The target is ABC-three component system middle component 7, from Streptococcus.

Target sequence: MKLPNKAVSYKKSILPLFPIILEALQNNDYSPRELYIKLYKKIDSITLFTDAVTCLYALKKIDMNENGMLYYVKTN

Starting binder sequence: MSKIQRIFLRLLKLILNFAFDFRGDVKAAQKKVKKSKKGDKEKMKELEDEEAETDELIKELKKRIKKVEAQ

Computed backbone of the complex, before any changes:
Amino acid sequence: MKLPNKAVSYKKSILPLFPIILEALQNNDYSPRELYIKLYKKIDSITLFTDAVTCLYALKKIDMNENGMLYYVKTN
Amino acid sequence: MSKIQRIFLRLLKLILNFAFDFRGDVKAAQKKVKKSKKGDKEKMKELEDEEAETDELIKELKKRIKKVEAQ
């Protein structure tokens, strides 16, 4: 049974997900669904996952191809 | 609308498609819990909470897409 409203909920930020997502995408390209499944145990909510992906995309650290696969962007 | 916002439109649509797929997975899991005849109320409540969170995410994504497309 999970208790709601942990006192440390703002420690559940997207920052811890950045290295986890980037490491996964350095090894393979994944659709968002495949990436979520691979990292499921490390993700607290779908909203945090989508926010982290959006932020990494805005930072130009990941991109997407025409097939909807996310991939790691090598250095500029 | 800025050109940066147009670039995000592809990502927003990709994430929306993912959110729809995930909602389908949650609903399928709800059906399995109902058919198990165990009456697992705690598991069913978790799935209902996930569905509600996903529905809110879908609504937010649709709003952002509509706002970007209206510019």

All structures and outcomes described here are computed predictions, and none has been tested by experiment.

## Step 1: p.Phe18Tyr

The starting binder serves as the template, the best design so far. The edit p.Phe18Tyr adds a hydroxyl to a ring on binder helix 1 that lies against target Pro32, Arg33, Tyr36, Ile46, Phe49 and Thr50. The variant is expected to be a weaker binder and is set aside. It has no reliable placement on the target, perhaps because a hydroxyl is costly to bury in this largely nonpolar pocket.

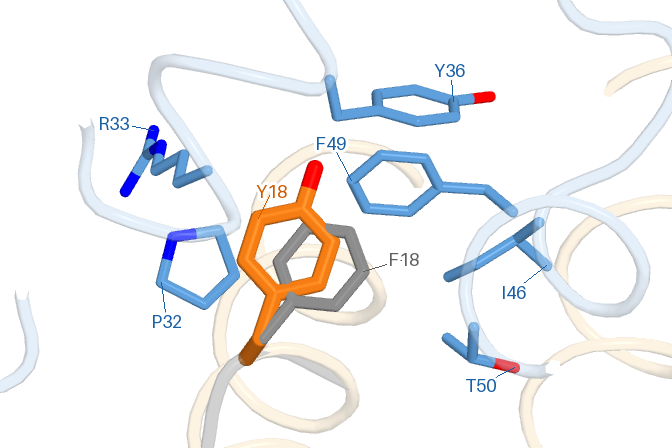
The edit p.Phe18Tyr, overlaid on the template's pose, with the old side chain gray, the new one orange and target residues, including Pro32, Tyr36 and Phe49, blue. These views use one predicted model apiece and draw its polar contacts as dashes; some don't hold up in repeat predictions, and the text doesn't count them.

## Step 2: p.Phe22Pro

One turn along helix 1, p.Phe22Pro replaces a ring resting on target Tyr36 and Ile46. A weaker binder is expected, so the template stands. The binding geometry is uncertain, but proline lacks a backbone amide hydrogen and may distort the helix.

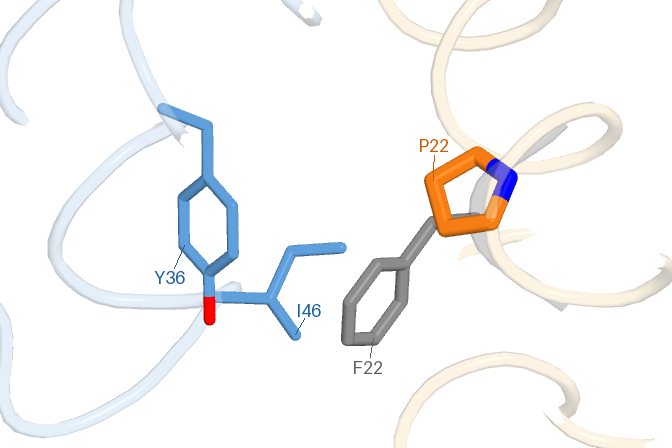
The edit p.Phe22Pro, overlaid on the template's pose beside target Tyr36 and Ile46.

## Step 3: p.Phe18Ala

With p.Phe18Ala, the binder side chain in the pocket around target Pro32, Tyr36 and Phe49 becomes a methyl group. The prediction is a weaker binder, and Phe18 stays. No dependable pose emerges; alanine probably leaves the pocket unfilled.

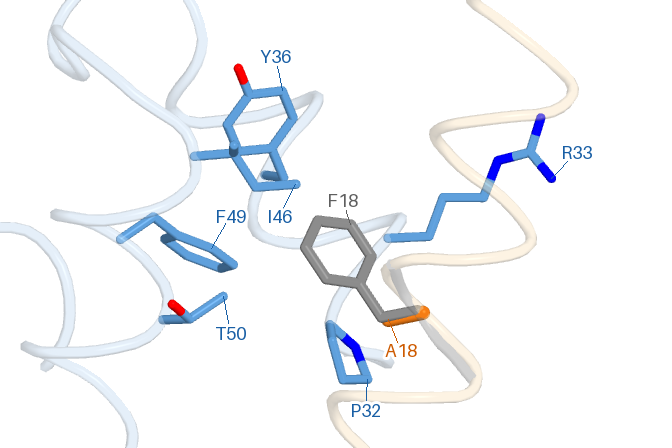
The edit p.Phe18Ala, overlaid on the template's pose near target Pro32, Tyr36 and Phe49.

## Step 4: p.Ile15Val

Binder Ile15, on helix 1, touches target Thr50, and p.Ile15Val shortens it by one carbon. This variant is expected to bind more weakly and is dropped. Its contacts are unresolved, though valine may be too short to reach the threonine well.

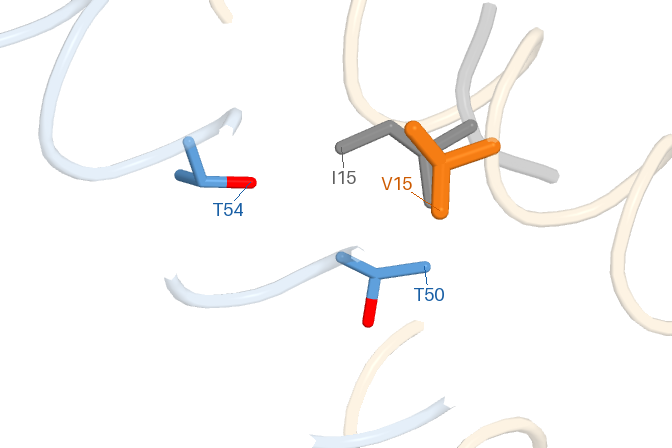
The edit p.Ile15Val beside target Thr50 and Thr54.

## Step 5: p.Asp25Trp

The edit p.Asp25Trp puts a large, neutral ring where helix 1 forms a salt bridge with target Arg33. The expected result is a weaker binder, so the template keeps Asp25. The variant cannot be placed with confidence, but losing the charge pair is a plausible cause.

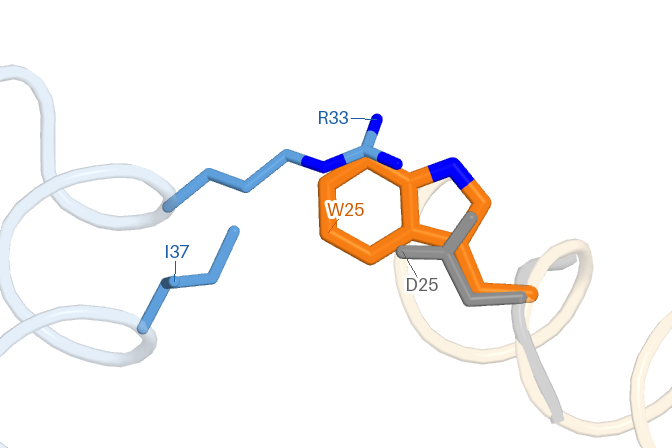
The edit p.Asp25Trp, overlaid on the template's pose near target Arg33 and Ile37.

## Step 6: p.Phe8Ile + p.Thr54Ser

In p.Phe8Ile + p.Thr54Ser, both helices change. Binder Phe8 on helix 1 lies against target Tyr57 and Ala58, while binder Thr54 on helix 2 only grazes target Ile46. Together the edits are expected to give a weaker binder, and neither is kept. The pose is unreliable. Loss of the aromatic contact seems the likelier cause, although the edits are not tested separately.

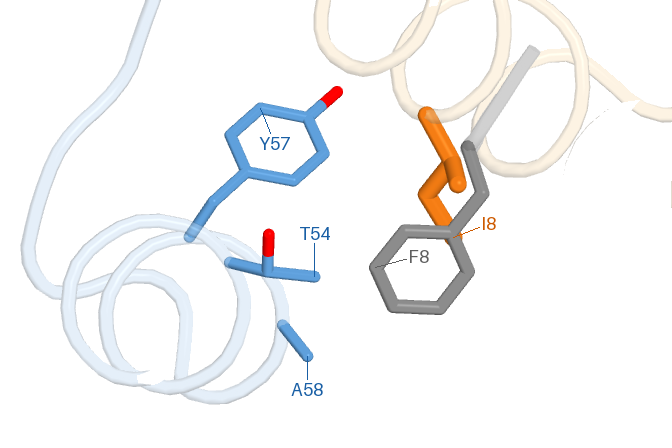
The edit p.Phe8Ile with target Thr54, Tyr57 and Ala58.

## Step 7: p.Arg10Met + p.Leu14Val

The pair p.Arg10Met + p.Leu14Val alters adjacent turns of helix 1. Binder Arg10 touches target Met64 and hydrogen-bonds to the backbone of target Asn65; binder Leu14 sits against target Pro32, Met64 and Gly68. Weaker binding is predicted, leaving the template as it is. No clear pose results. Methionine cannot donate arginine's hydrogen bond and valine has less reach than leucine, so either could contribute.

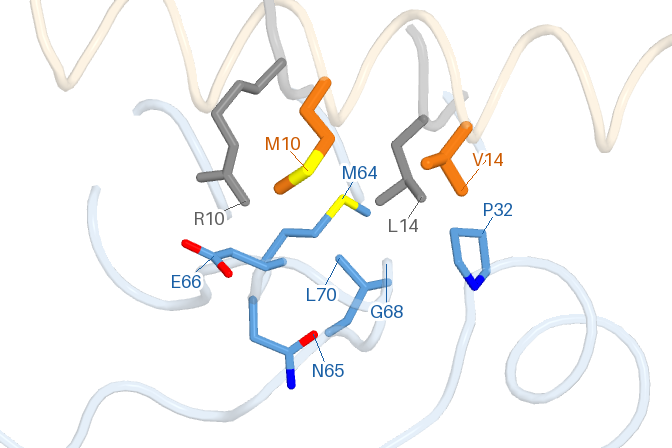
The edits p.Arg10Met + p.Leu14Val near target Pro32, Met64, Asn65 and Gly68.

## Step 8: p.Asp21Glu

Binder Asp21, on helix 1, scarcely reaches target Arg33, and p.Asp21Glu lengthens it by one methylene. The variant is expected to be a much stronger binder and becomes the template. Glu21 now lies against the arginine. The extra reach probably improves packing and brings opposite charges closer, although no salt bridge is modelled between them.

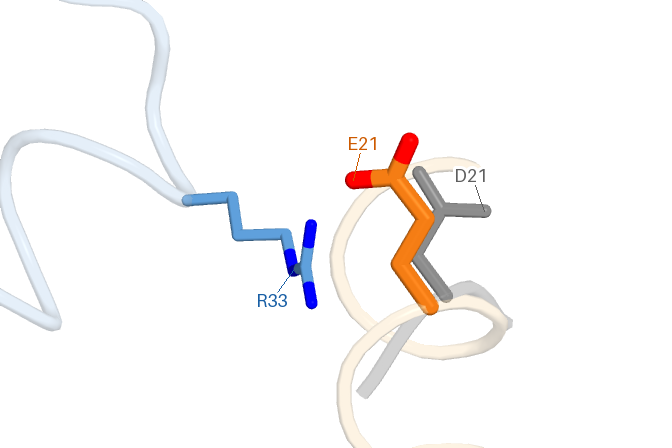
The edit p.Asp21Glu beside target Arg33.

## Step 9: p.Glu21Gln + p.Glu53Ser

Two binder acids become neutral in p.Glu21Gln + p.Glu53Ser. Glu21 touches target Arg33, while Glu53, on helix 2, hydrogen-bonds to target Ser45 and Thr47 and rests on target Ile46. A much weaker binder is expected, and both glutamates stay. The new contacts are uncertain. Serine may be too short for those hydrogen bonds, and glutamine gives up the charge attraction to Arg33, but their effects cannot be separated.

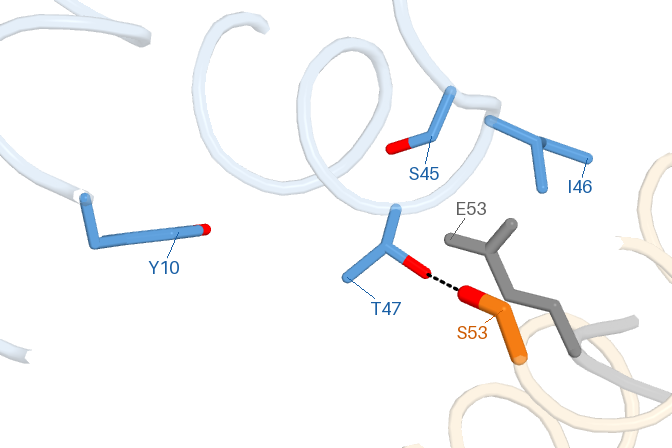
The edit p.Glu53Ser with target Tyr10, Ser45, Ile46 and Thr47.

## Step 10: p.Leu14Met

The edit p.Leu14Met puts an unbranched side chain where binder Leu14 meets target Pro32, Met64 and Gly68. Predicted to be a far weaker binder, this variant is discarded. It has no trustworthy pose. Both residues are hydrophobic, which suggests that the site depends on leucine's particular shape.

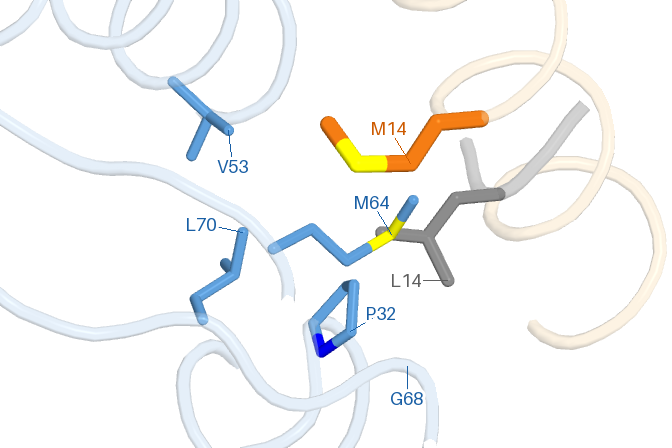
The edit p.Leu14Met among target Pro32, Val53, Met64, Gly68 and Leu70.

## Step 11: p.Ala19Met + p.Thr54Phe

Binder Ala19 on helix 1 and binder Thr54 on helix 2 each brush target Ile46, and p.Ala19Met + p.Thr54Phe enlarges both. The pair is expected to make a much weaker binder and is not carried forward. The complex is poorly defined; either side chain might crowd Ile46 or disturb the packing between the binder's helices.

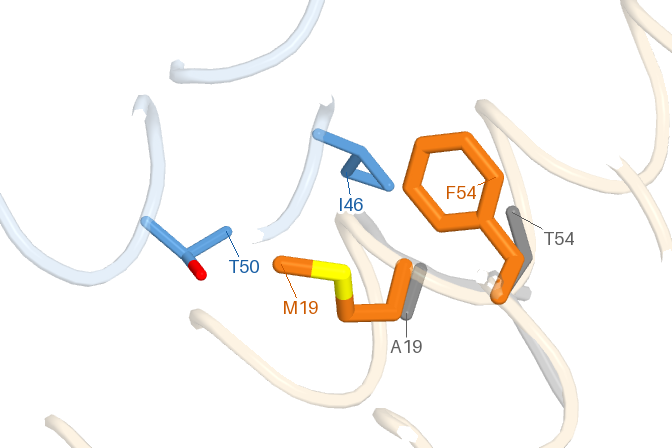
The edits p.Ala19Met + p.Thr54Phe, overlaid on the template's pose near target Ile46 and Thr50.

## Step 12: p.Ile15Leu

With p.Ile15Leu, the binder side chain touching target Thr50 keeps its size but branches farther from the backbone. A stronger binder is expected, and the edit joins Glu21 in the template. Leu15 still touches Thr50. On helix 2, binder Glu50 gains a hydrogen bond to target Tyr40, while binder Glu53 and Leu57 settle against target Ser45 and Thr50, respectively. Leucine's shape may let the two helices seat more closely on the target.

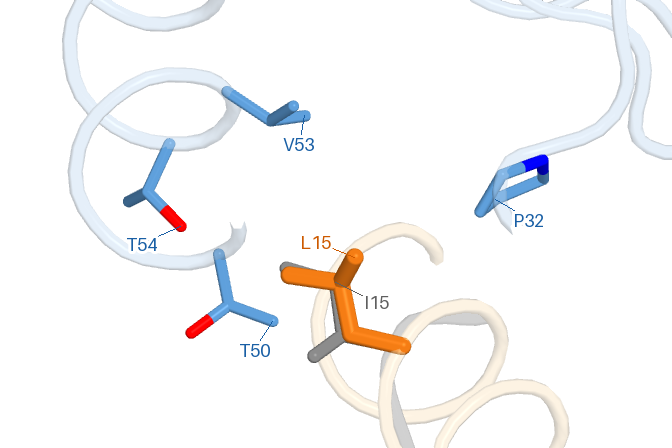
The edit p.Ile15Leu with target Pro32, Thr50, Val53 and Thr54.

## Step 13: p.Phe18Tyr

The edit p.Phe18Tyr now enters a template carrying Glu21 and Leu15, where the ring still fills the pocket around target Pro32, Tyr36 and Phe49. The expectation is a much weaker binder, so Phe18 remains. No convincing pose is found, and the burden of accommodating a hydroxyl is again a possible reason.

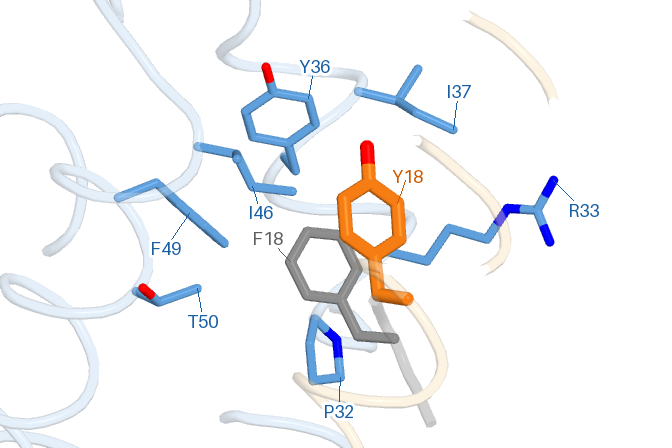
The edit p.Phe18Tyr near target Pro32, Arg33, Tyr36, Ile46 and Phe49.

## Step 14: p.Glu50Ile + p.Glu53Leu

On helix 2, p.Glu50Ile + p.Glu53Leu exchanges two acids for hydrocarbons. Binder Glu50 touches and hydrogen-bonds to target Tyr40. Binder Glu53 lies along target Ser45 and Ile46, hydrogen-bonding to Ser45 and to the side chain and backbone of target Thr47. Binding is expected to be far weaker, and the template holds. The variant's placement is unresolved. Neither new side chain can form hydrogen bonds, which probably matters, though the share of each is unknown.

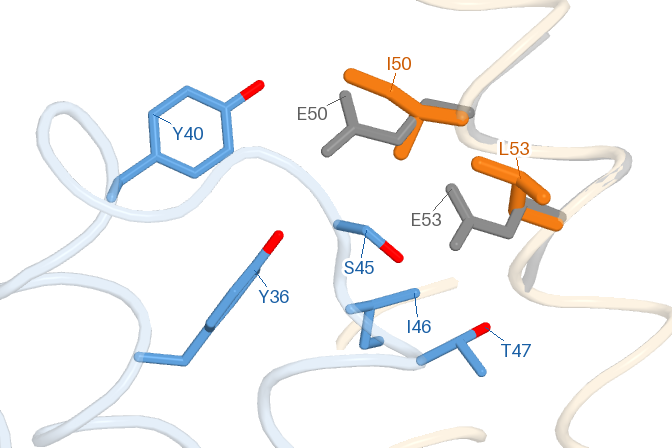
The edits p.Glu50Ile + p.Glu53Leu, overlaid on the template's pose near target Tyr40, Ser45, Ile46 and Thr47.

## Step 15: p.Phe18Trp

The edit p.Phe18Trp enlarges the binder ring held by target Pro32, Arg33, Tyr36, Ile46, Phe49 and Thr50. This is expected to be a much weaker binder and is not kept. Trp18 retains all those partners except Thr50, and binder Thr54 gains contact with target Ile46. However, binder Glu21 leaves target Arg33, and binder Glu50 loses its hydrogen bond to target Tyr40. The larger ring seems to fit only at the expense of surrounding contacts.

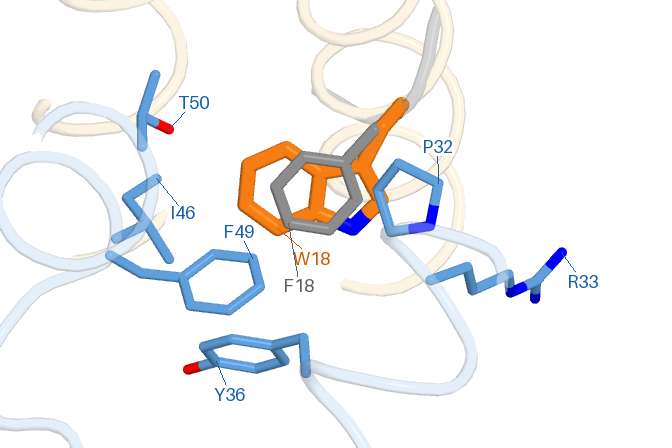
The edit p.Phe18Trp among target Pro32, Arg33, Tyr36, Ile46, Phe49 and Thr50.

## Step 16: p.Ile7Arg + p.Phe22His

Two nonpolar positions on helix 1 turn polar in p.Ile7Arg + p.Phe22His. Binder Ile7 touches target Tyr57 and hydrogen-bonds to it through its own backbone; binder Phe22 rests on target Tyr36 and Ile46. The pair is expected to give a stronger binder, and both edits enter the template.

Arg7 forms a salt bridge with target Asp63, lies against target Met64 and hydrogen-bonds to that residue's backbone. His22 keeps the old ring's partners. Binder Glu50 switches its hydrogen bond from target Tyr40 to Tyr36, binder Phe8 replaces binder Leu11 against target Thr54, and binder Phe18 loses touch with target Thr50. Arginine's polar contacts with the target strand offer a likely explanation, but neither edit is tested alone.

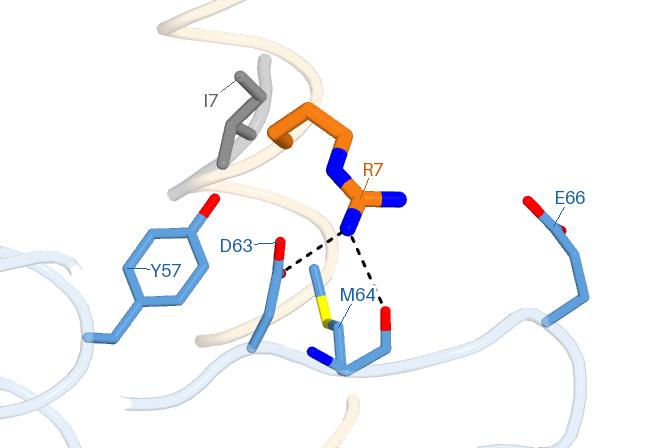
The edit p.Ile7Arg with target Tyr57, Asp63, Met64 and Glu66.

## Step 17: p.Phe18Tyr

With Arg7 and His22 in the template, p.Phe18Tyr alters a ring that touches target Pro32, Arg33, Tyr36, Ile46 and Phe49. A weaker binder is predicted, and phenylalanine is retained. Tyr18 keeps these contacts and adds target Thr50, but binder Leu15 loses Thr50 and binder Glu50 loses its hydrogen bond to Tyr36. Making room for the hydroxyl may shift neighboring contacts out of place.

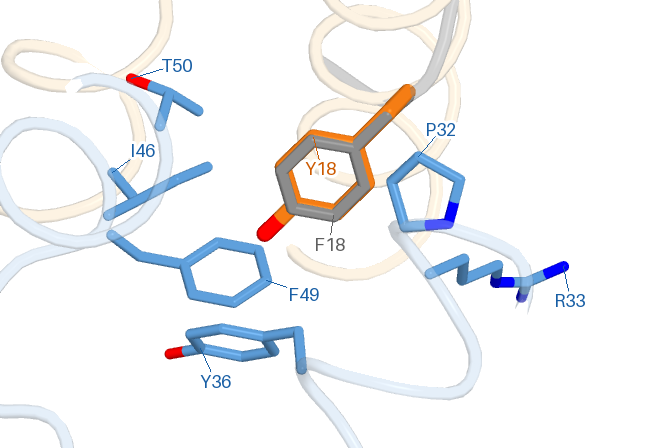
The edit p.Phe18Tyr with target Pro32, Arg33, Tyr36, Ile46, Phe49 and Thr50.

## Step 18: p.Leu15Tyr

Binder Leu15 now touches target Pro32 and Thr50, and p.Leu15Tyr gives it a phenol ring. The variant is expected to be a weaker binder, so Leu15 stays. Tyr15 lies against target Thr50 and Val53 and hydrogen-bonds to the backbones of target Thr50 and Thr54, as well as the latter's side chain. Binder Arg7 gains packing and hydrogen bonds with target Tyr57 but loses its bond to the backbone of target Met64, while binder Phe8 leaves target Thr54 and Tyr57. The bulky ring may displace this end of helix 1, costing more than the new bonds return.

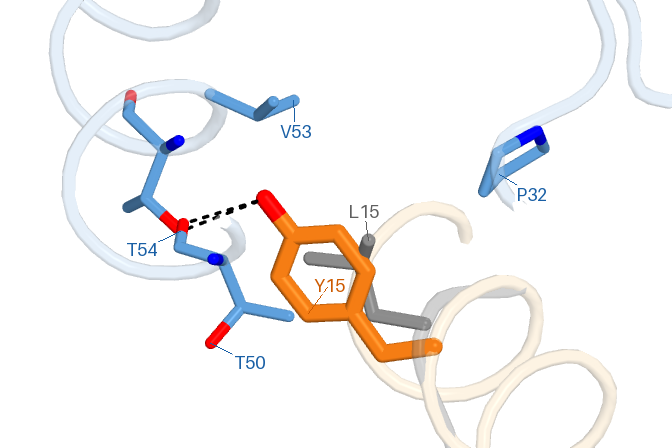
The edit p.Leu15Tyr beside target Pro32, Thr50, Val53 and Thr54.

## What the predictions favor

The best design is the template from step 16, carrying p.Ile7Arg + p.Ile15Leu + p.Asp21Glu + p.Phe22His. It is expected to be a much stronger binder than the starting design, and its interface is predicted with confidence.

Final binder sequence: MSKIQRRFLRLLKLLLNFAFEHRGDVKAAQKKVKKSKKGDKEKMKELEDEEAETDELIKELKKRIKKVEAQ

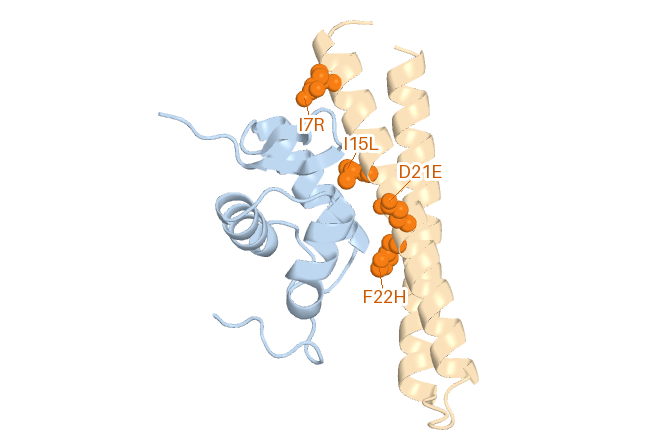
The final complex, with the target pale blue, the binder pale orange and side chains that differ from the start as orange spheres.

The predictions favor a closely fitted nonpolar face on binder helix 1. Phenylalanine at position 18 suits the pocket around target Pro32, Tyr36, Ile46 and Phe49 better than alanine, tyrosine or tryptophan. Leucine is the preferred residue among those tried at binder positions 14 and 15. Binder Phe8 and Leu11 extend this face to target Tyr57, and a ring at position 22, histidine or phenylalanine, covers target Tyr36 and Ile46.

Around this core, the favored design matches the target's polar groups. Binder Glu21 and Asp25 flank target Arg33, with the longer acid at position 21 giving a large predicted gain by itself. Binder Arg7 pairs with target Asp63, binder Glu50 hydrogen-bonds to target Tyr36, and binder Glu53 to target Ser45 and Thr47, although the evidence for these three comes from paired edits. Binder Leu57 rests on target Ile46 and Thr50, and binder Arg64 forms a salt bridge with target Asp51, but neither is probed by an edit.

The predictions disfavor proline within the binding helix, removal of the interface acids, added bulk at binder positions 19 and 54 together, and larger core rings that displace neighboring contacts.